# Reading a nanobody interface with an S1 motif domain-containing protein

The target is an S1 motif domain-containing protein from a Planctomycetota bacterium, or possibly one domain of it: MSCDWLKPYIGCVVVCDLDEFYLVIGTLTDVSDLHLAFVDADLHDHREANSTKEVYVMETRKIGVRVNRARLAIPLHRLVGISRMDEVVA

The starting binder is a nanobody (VHH): ELQLVESGGGLVQAGGSLTVSCAASGRPLSNNVNGWSRQAPGKERELVAVISTTGVLLYADTVKGRFTISRDNAKNTLYLQMNSLKPEDTAMYYCAARSLGPDFWTYWGQGTQVTVSG

This is the structural model for those sequences.
Amino acid sequence: MSCDWLKPYIGCVVVCDLDEFYLVIGTLTDVSDLHLAFVDADLHDHREANSTKEVYVMETRKIGVRVNRARLAIPLHRLVGISRMDEVVA
Amino acid sequence: ELQLVESGGGLVQAGGSLTVSCAASGRPLSNNVNGWSRQAPGKERELVAVISTTGVLLYADTVKGRFTISRDNAKNTLYLQMNSLKPEDTAMYYCAARSLGPDFWTYWGQGTQVTVSG
Repeated sequence: MSCDWLKPYIGCVVVCDLDEFYLVIGTLTDVSDLHLAFVDADLHDHREANSTKEVYVMETRKIGVRVNRARLAIPLHRLVGISRMDEVVA
Repeated sequence: ELQLVESGGGLVQAGGSLTVSCAASGRPLSNNVNGWSRQAPGKERELVAVISTTGVLLYADTVKGRFTISRDNAKNTLYLQMNSLKPEDTAMYYCAARSLGPDFWTYWGQGTQVTVSG
């Protein structure tokens, strides 16, 4: 899986949809063909929430990133979608 | 509003050292992910160094071991110490501060030129 299309997101605060249960919201610092790397990330397991992923993302837009990982790497093959946090719409 | 002003650029000989600074006003830098990027003529802007809100330091492979990013919270100032400079390091150097929200903007300075001659 090529990572070239992810390079414009480096340095941005992004929201990454991984699979049906996980979100990552954080600052993307590096990409490779195997992984994405972040600093100041929120790795969120949606199974413990009473709200939708969309509500959680909108809440984060209002209050800021709830950092629970100082550094985080995720496998690229788990990525479903990526957006900049400043491009999330209601 | 956050404003960023870089300084300390100039002409330096290959193998030399230089420190560039970024003075911030309006908001504390420590609440942001801070970094330095550089852009040489005809090239894309390249992320060079990052300091996170928790103190995590990251460097581009091309500068590892030669450059050091630091932040002085009392002075609200970001630094990039550049050692063992090469002609390939010639670029306009920009500081950046990236808010973790709610605005999520990236704030950029106007840049400071670093020129490395052989």

Residues are numbered sequentially along each chain, not by an antibody scheme. All structures and binding outcomes here are computed, and none has been measured.

The nanobody reaches the site with its three variable loops, the CDRs. CDR1 and CDR2 meet a patch around target Thr27, Thr29, Val39 and Asp40, bordered by Ala70 and Arg71. CDR3 spans target Gly11 and Val13 on a strand, Val65 in a loop, and the helical residues Thr60, Arg61, Lys62 and Met85.

Each trial mutates the best binder so far, called the baseline, and is judged against it. Mutations come in pairs, so any claim about one of them is an inference.

## The CDR loops around target Val39 and Val13

Trial 1 makes V33K+R98W, which, per the model, probably lowers affinity sharply. In the baseline, binder Val33 rests against target Thr27, Val39 and Asp40, while binder Arg98 hydrogen-bonds to the backbone of target Gly11. The variant cannot be placed reliably, so there are no new contacts to read. A lysine near an aspartate may look attractive, but its long, charged side chain may not fit where a compact valine sits. The bulky tryptophan could also be responsible.

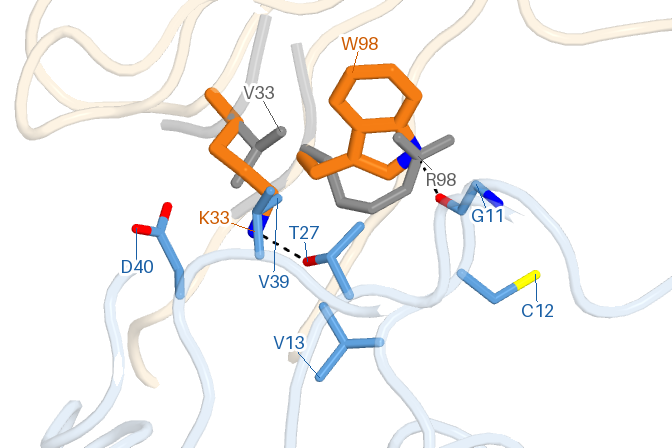
V33K+R98W near target Gly11, Thr27, Val39 and Asp40, with old side chains gray, new ones orange and target residues blue. In every panel, a dashed line is a polar contact in that particular model; the description keeps to bonds found in a majority of the models.

In trial 2, the S52H+G101H variant is predicted to bind far worse. Binder Ser52 lies against target Val39 in the baseline, and binder Gly101 just grazes target Gly64. With histidines there, the model finds no convincing arrangement. Both mutations put a ring where there was little or no side chain, making crowding a plausible cause.

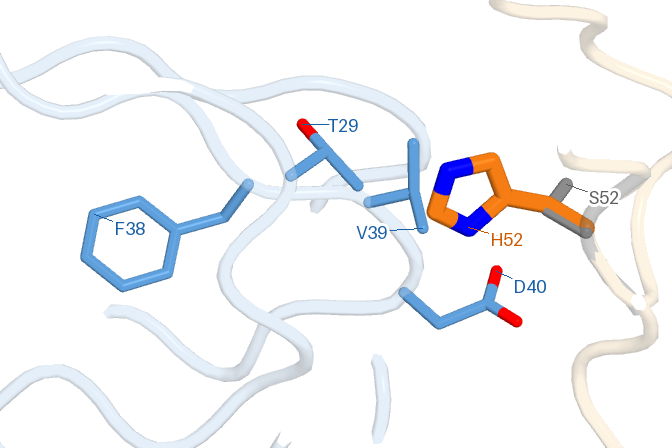
S52H laid onto the baseline pose, beside target Thr29, Val39 and Asp40.

When trial 3 introduces S52R+F104T, the modelled complex is much weaker, and its geometry is uncertain. Binder Phe104 normally contacts target Val13, Thr60, Arg61, Val65 and Met85. Threonine is probably too small and polar to cover that surface, while arginine demands far more room than serine beside target Val39.

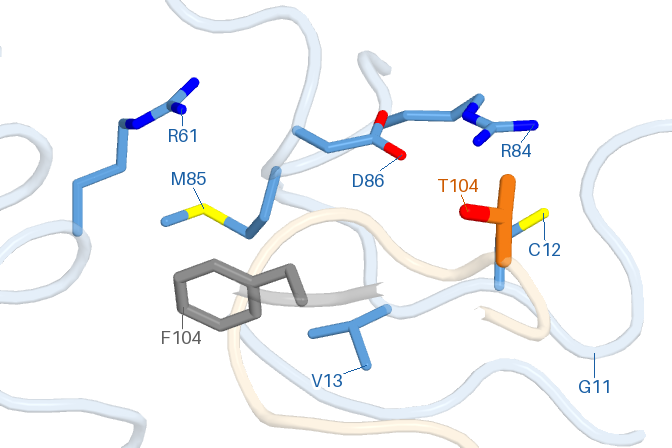
F104T laid onto the baseline pose, near target Val13, Arg61 and Met85.

If V56P+T106H is introduced, as in trial 4, the computed verdict is severe impairment. Baseline Val56 touches target Val39, Ala70 and Arg71, whereas binder Thr106 only brushes target Gly11. No dependable pose emerges. Proline restricts the backbone and lacks an amide hydrogen, so it may distort CDR2, though the histidine cannot be ruled out.

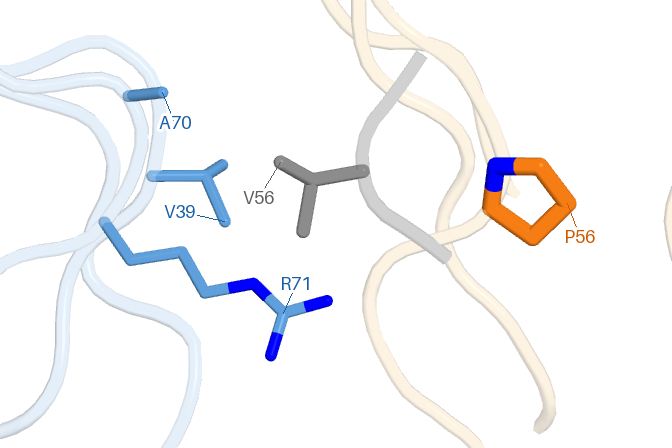
V56P laid onto the baseline pose, beside target Val39, Ala70 and Arg71.

Trial 5 makes R98I+F104W, which the model suggests boosts affinity greatly. Binder Ile98 stays against target Gly11 but gives up the arginine's hydrogen bond. Binder Trp104 keeps the phenylalanine's partners, adds target Gly64 and hydrogen-bonds to the backbone of target Arg61. Elsewhere, binder Leu47 gains target Thr29, binder Val56 leaves target Val39, and binder Pro102 shifts from target Lys62 to Ile63.

The larger ring may help, or isoleucine may spare the cost of stripping water from a charged arginine. This trial cannot separate the two. Both mutations enter the baseline.

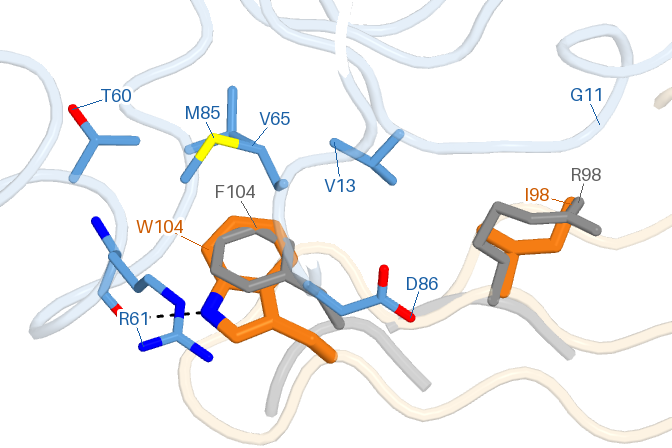
R98I+F104W with target Gly11, Val13, Arg61, Val65 and Met85.

In trial 6, the N31G+V33T variant is expected to bind about as well as the baseline, and it is not kept. Binder position 31 has no stable target contact before or after. Binder Thr33 hydrogen-bonds to target Thr27 and Asp40 but loses valine's packing against Val39 and Asp40. Threonine has nearly the shape of valine, and its new polar bonds may simply offset the lost packing.

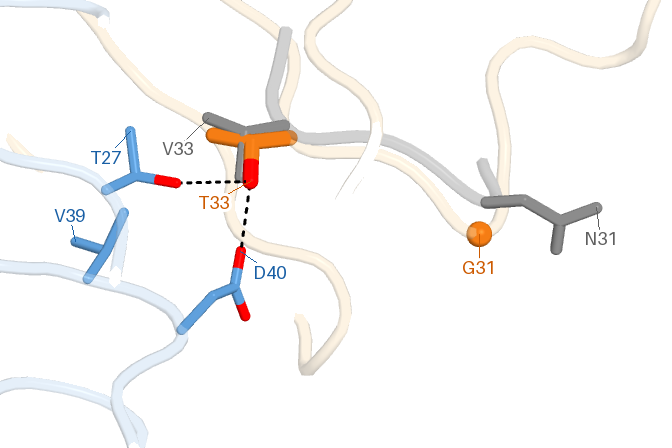
N31G+V33T with target Thr27, Val39 and Asp40.

## CDR3 between target Gly11 and Val65

With L100G+P102L in trial 7, the predicted complex is far weaker. Binder Leu100 has two jobs in the baseline: it nestles against target Asp40 and Val65, and its backbone hydrogen-bonds to that of Val65. Glycine does neither, suggesting that the side chain helps hold the backbone in place. Binder Leu102 only skims target Arg61, Lys62 and Ile63, where proline sat against Ile63. New contacts to target Thr27 and Gly11 from elsewhere in CDR3 evidently do not compensate.

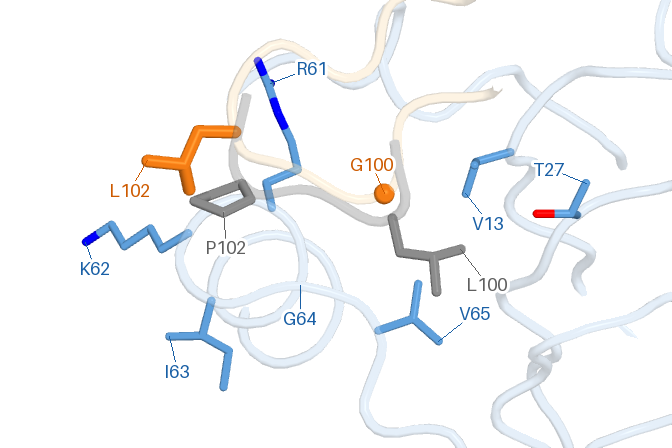
L100G+P102L beside the target stretch from Arg61 to Val65.

For I98F+L100E, trial 8, the computed verdict is a large impairment. Binder Phe98 reaches target Thr27 as well as Gly11, but binder Glu100 loses the leucine's contacts and brings a negative charge close to target Asp40. Repulsion is a likely contributor. Binder Ser52 and Thr54 gain hydrogen bonds to that aspartate, while binder Thr53, Pro102 and Trp104 each lose some packing.

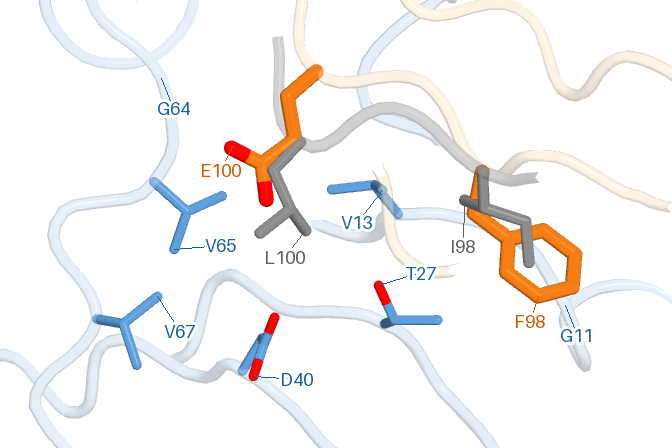
I98F+L100E with target Gly11, Thr27, Asp40 and Val65.

Trial 9 makes I98R+D103N, and according to the model, affinity probably falls steeply. Restoring binder Arg98 restores the hydrogen bond to target Gly11, while binder Val33 slips off target Val39. Binder position 103 has no lasting target contact either way. Read alongside trial 5, this suggests that isoleucine suits position 98 better than arginine, although D103N could act through loop shape or charge. A hydrogen bond need not repay the cost of partly burying a charged group.

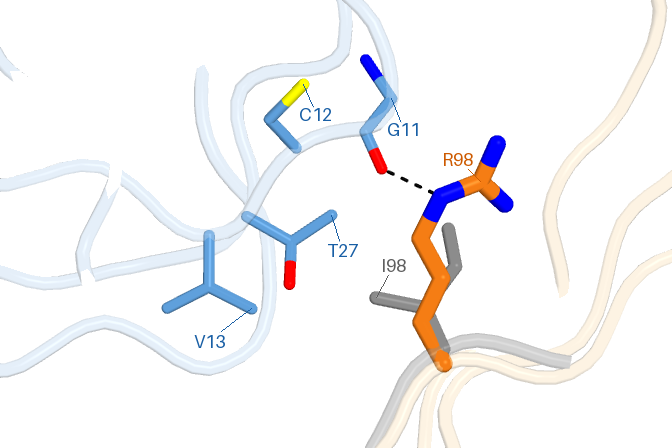
I98R beside target Gly11, Cys12, Val13 and Thr27.

## CDR2 and the target surface around Met85

In trial 10, the S52N+W104E variant is predicted to bind much worse, and it has no trustworthy pose. Glutamate replaces a broad aromatic ring with a charge facing target Val13, Val65 and Met85, whose nonpolar side chains offer it no partner. Asparagine also enlarges binder position 52 beside target Val39. Either change could be costly.

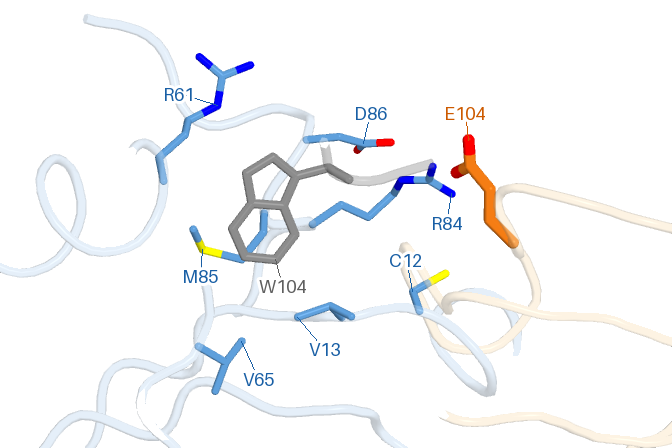
W104E laid onto the baseline pose, near target Val13, Arg61, Val65 and Met85.

When trial 11 introduces L58V+W104F, the modelled complex is tighter. Both positions actually lose contact. Binder Val58 only just reaches target Thr29, Val39 and Arg71, which leucine lay against, and binder Phe104 gives up target Gly64, Val65 and the hydrogen bond to Arg61.

The gains appear nearby. The backbone of binder Leu57 hydrogen-bonds to target Arg71, binder Ile98 meets target Thr27, and binder Thr106 hydrogen-bonds to the backbone of target Gly11. Smaller side chains may let the loops settle differently. The variant becomes the baseline, now differing from the start by L58V+R98I, so the tryptophan from trial 5 is dispensable in this setting.

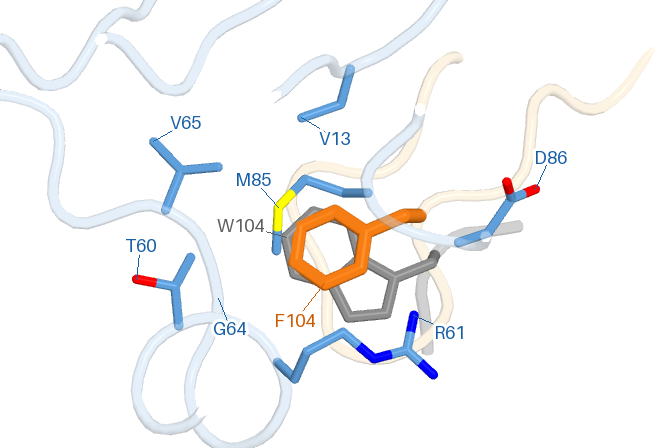
W104F among target Val13, Thr60, Arg61, Val65 and Met85.

If S52V+L57I is introduced, as in trial 12, the predicted result is a major loss of binding. Binder Val52 touches target Asp40 as well as Val39, but binder Ile57 loses the backbone bond to target Arg71. Binder Val33 also leaves target Thr27 and Val39, and binder Val50 leaves target Thr29. Both new side chains branch close to the backbone, and that bulk may push their neighbors off the target's strands.

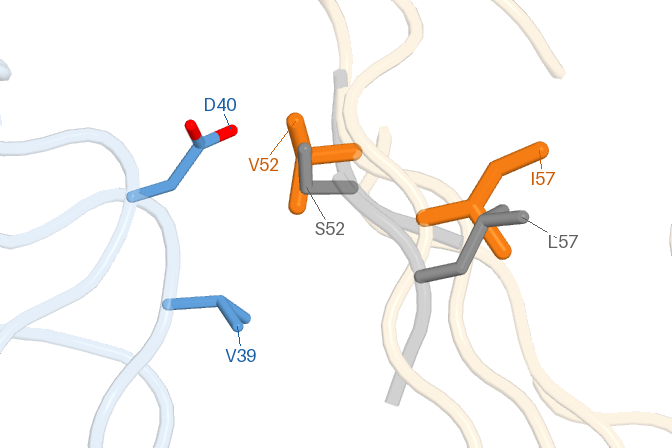
S52V+L57I with target Val39 and Asp40.

## The loops around target Asp40 and the rim at Asp86

Trial 13 makes L100F+G101A, which, per the model, probably lowers affinity. Binder Phe100 still lies against target Asp40 and Val65, but the backbone hydrogen bond to Val65 is gone. Binder Ala101 picks up target Ile63, while binder Phe104 loses target Thr60. The added bulk seems to nudge CDR3 out of alignment, even though both replacements are hydrophobic.

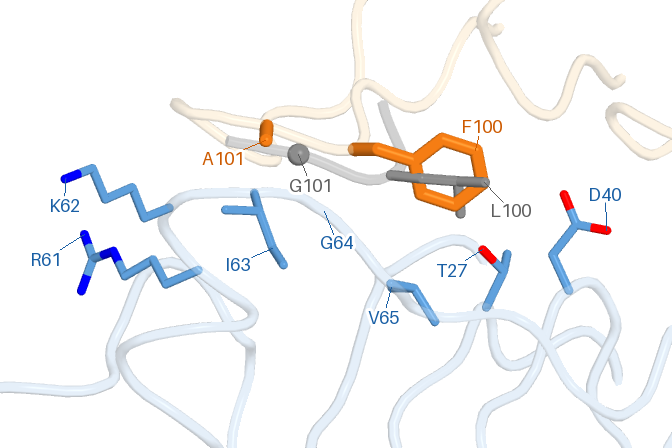
L100F+G101A with target Asp40, Ile63, Gly64 and Val65.

In trial 14, the N32F+W105K variant is expected to bind better. Binder position 32 has no persistent target contact as either residue. Binder Lys105 loses the tryptophan's contact with target Asp86, and binder Thr106 loses its bond to target Gly11. The contacts do not explain this gain. Longer-range attraction between lysine and Asp86 is conceivable, but no stable salt bridge appears. Both mutations join the baseline.

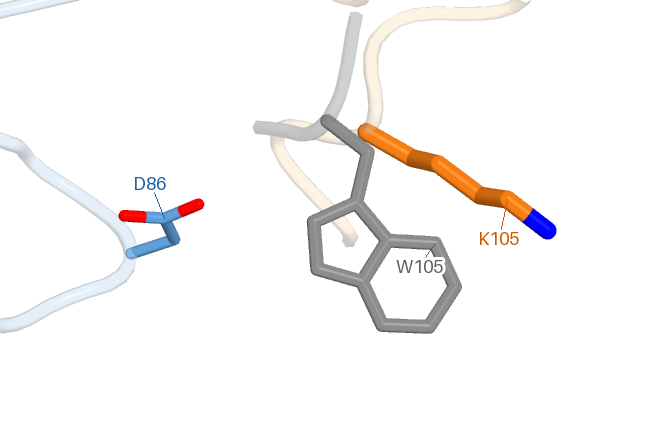
W105K with target Asp86.

With S52G+S99K in trial 15, the computed complex is about equally tight, so the baseline stands. Binder Gly52 loses target Val39 and only grazes Asp40, while binder position 99 remains at the fringe of target Val13. Binder Val33 also leaves target Val39, but binder Val58 moves onto it and binder Thr54 gains target Ala70. Position 52 seems to tolerate shrinking, perhaps because its neighbors make up the difference.

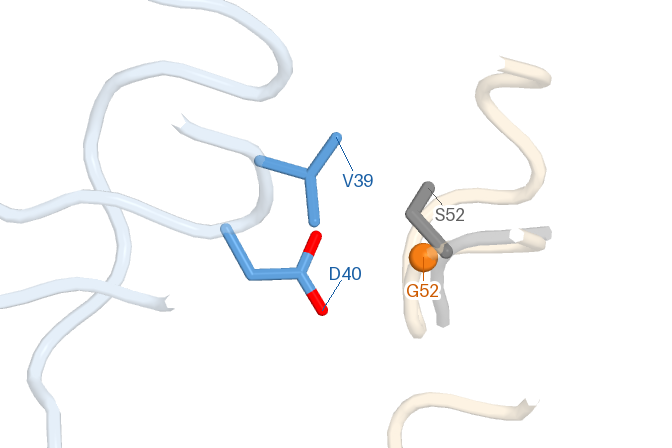
S52G beside target Val39 and Asp40.

For T54F+L100I, trial 16, the model's verdict is severe impairment, with no reliable placement of the binder. Baseline Thr54 lightly touches target Asp40 and Ala70, and there may be no room there for a ring. Isoleucine has leucine's size but branches nearer the backbone, which could disturb the pairing of binder position 100 with target Val65. Neither explanation can be confirmed.

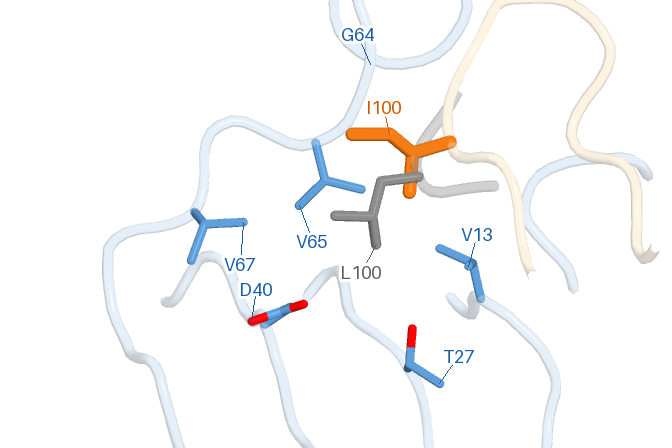
L100I laid onto the baseline pose, near target Thr27, Asp40 and Val65.

Trial 17 makes V33A+S52N, which the model indicates probably weakens affinity greatly. Binder Ala33 loses valine's hold on target Thr27, Val39 and Asp40. Binder Asn52 still meets target Val39, but binder Val50 and Val56 lose target Thr29 and Ala70, respectively. Alanine may leave a gap while asparagine displaces CDR2, consistent with the other trials that enlarge position 52.

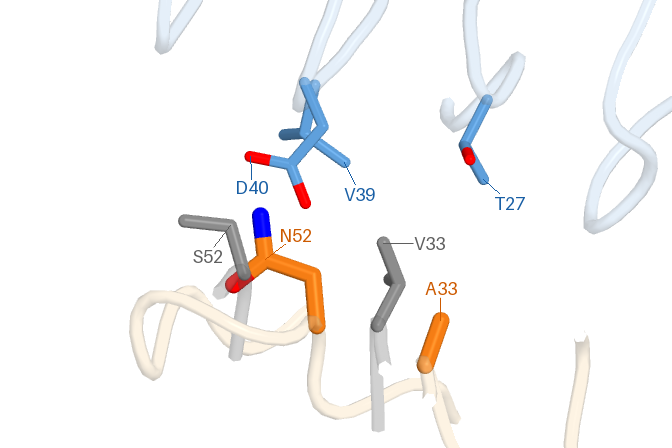
V33A+S52N with target Thr27, Val39 and Asp40.

In trial 18, the L100T+F104I variant is predicted to bind worse. Binder Thr100 keeps its packing and backbone bond with target Val65 but loses Asp40. In this baseline, binder Phe104 spreads over target Val13, Thr60, Arg61, Gly64, Val65, Met85 and Asp86, of which isoleucine retains only Val13 and Met85. Binder Val33 also loses target Thr27. The surviving backbone bond and hydrophobic contacts may explain why the loss is not larger.

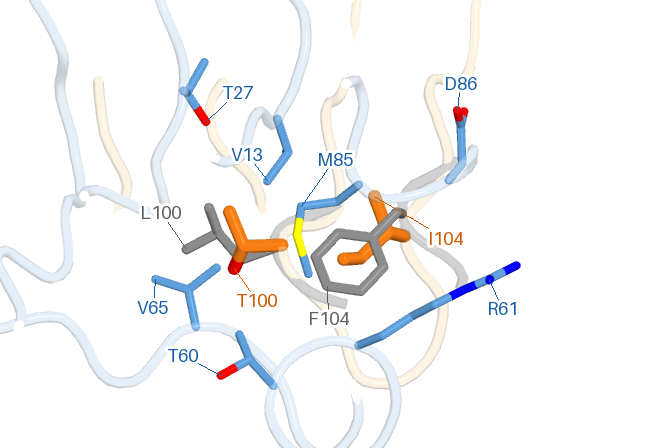
L100T+F104I with target Val13, Thr60, Arg61, Val65 and Met85.

## The whole interface

The best design overall is the trial 14 variant, which carries N32F+L58V+R98I+W105K. It is predicted to bind far better than the start, and its interface is modelled with confidence.

Its sequence is: ELQLVESGGGLVQAGGSLTVSCAASGRPLSNFVNGWSRQAPGKERELVAVISTTGVLVYADTVKGRFTISRDNAKNTLYLQMNSLKPEDTAMYYCAAISLGPDFKTYWGQGTQVTVSG

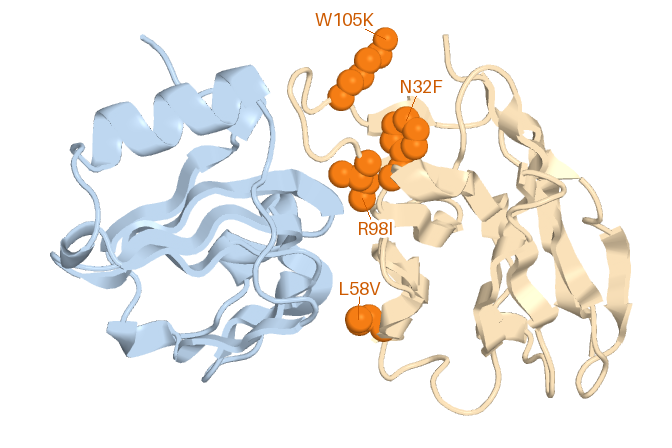
The final complex, with the target pale blue, the binder pale orange and side chains that differ from the start as orange spheres.

The predictions favor a CDR3 with well-fitted hydrophobic side chains. Binder position 104 calls for an aromatic ring against target Val13, Thr60, Arg61 and Met85, and phenylalanine is enough. Position 100 favors leucine, which combines packing against target Asp40 and Val65 with a backbone bond to Val65. Every variant that replaces it fares worse. At position 98, beside target Gly11, isoleucine appears preferable to arginine, and the aromatic replacements occur only in losing pairs.

Around target Val39 and Asp40, the predictions favor compact binder residues: valine or the similarly shaped threonine at 33, and serine or glycine at 52. The best design also keeps hydrogen bonds from binder Thr53 to target Asp40 and from the binder Leu57 backbone to target Arg71. Binder Leu47, Val50 and Val56 add packing against target Ile10, Thr29 and Ala70, respectively. Binder Phe32, Val58 and Lys105 accompany predicted gains, but their individual roles are unresolved.

As far as paired mutations can show, the predictions argue against anything larger than serine at binder position 52, lysine or alanine at 33, proline at 56, and acidic residues at 100 or 104. They favor side chains that keep the surrounding loops seated, and an added contact or hydrogen bond alone is no assurance of a better design.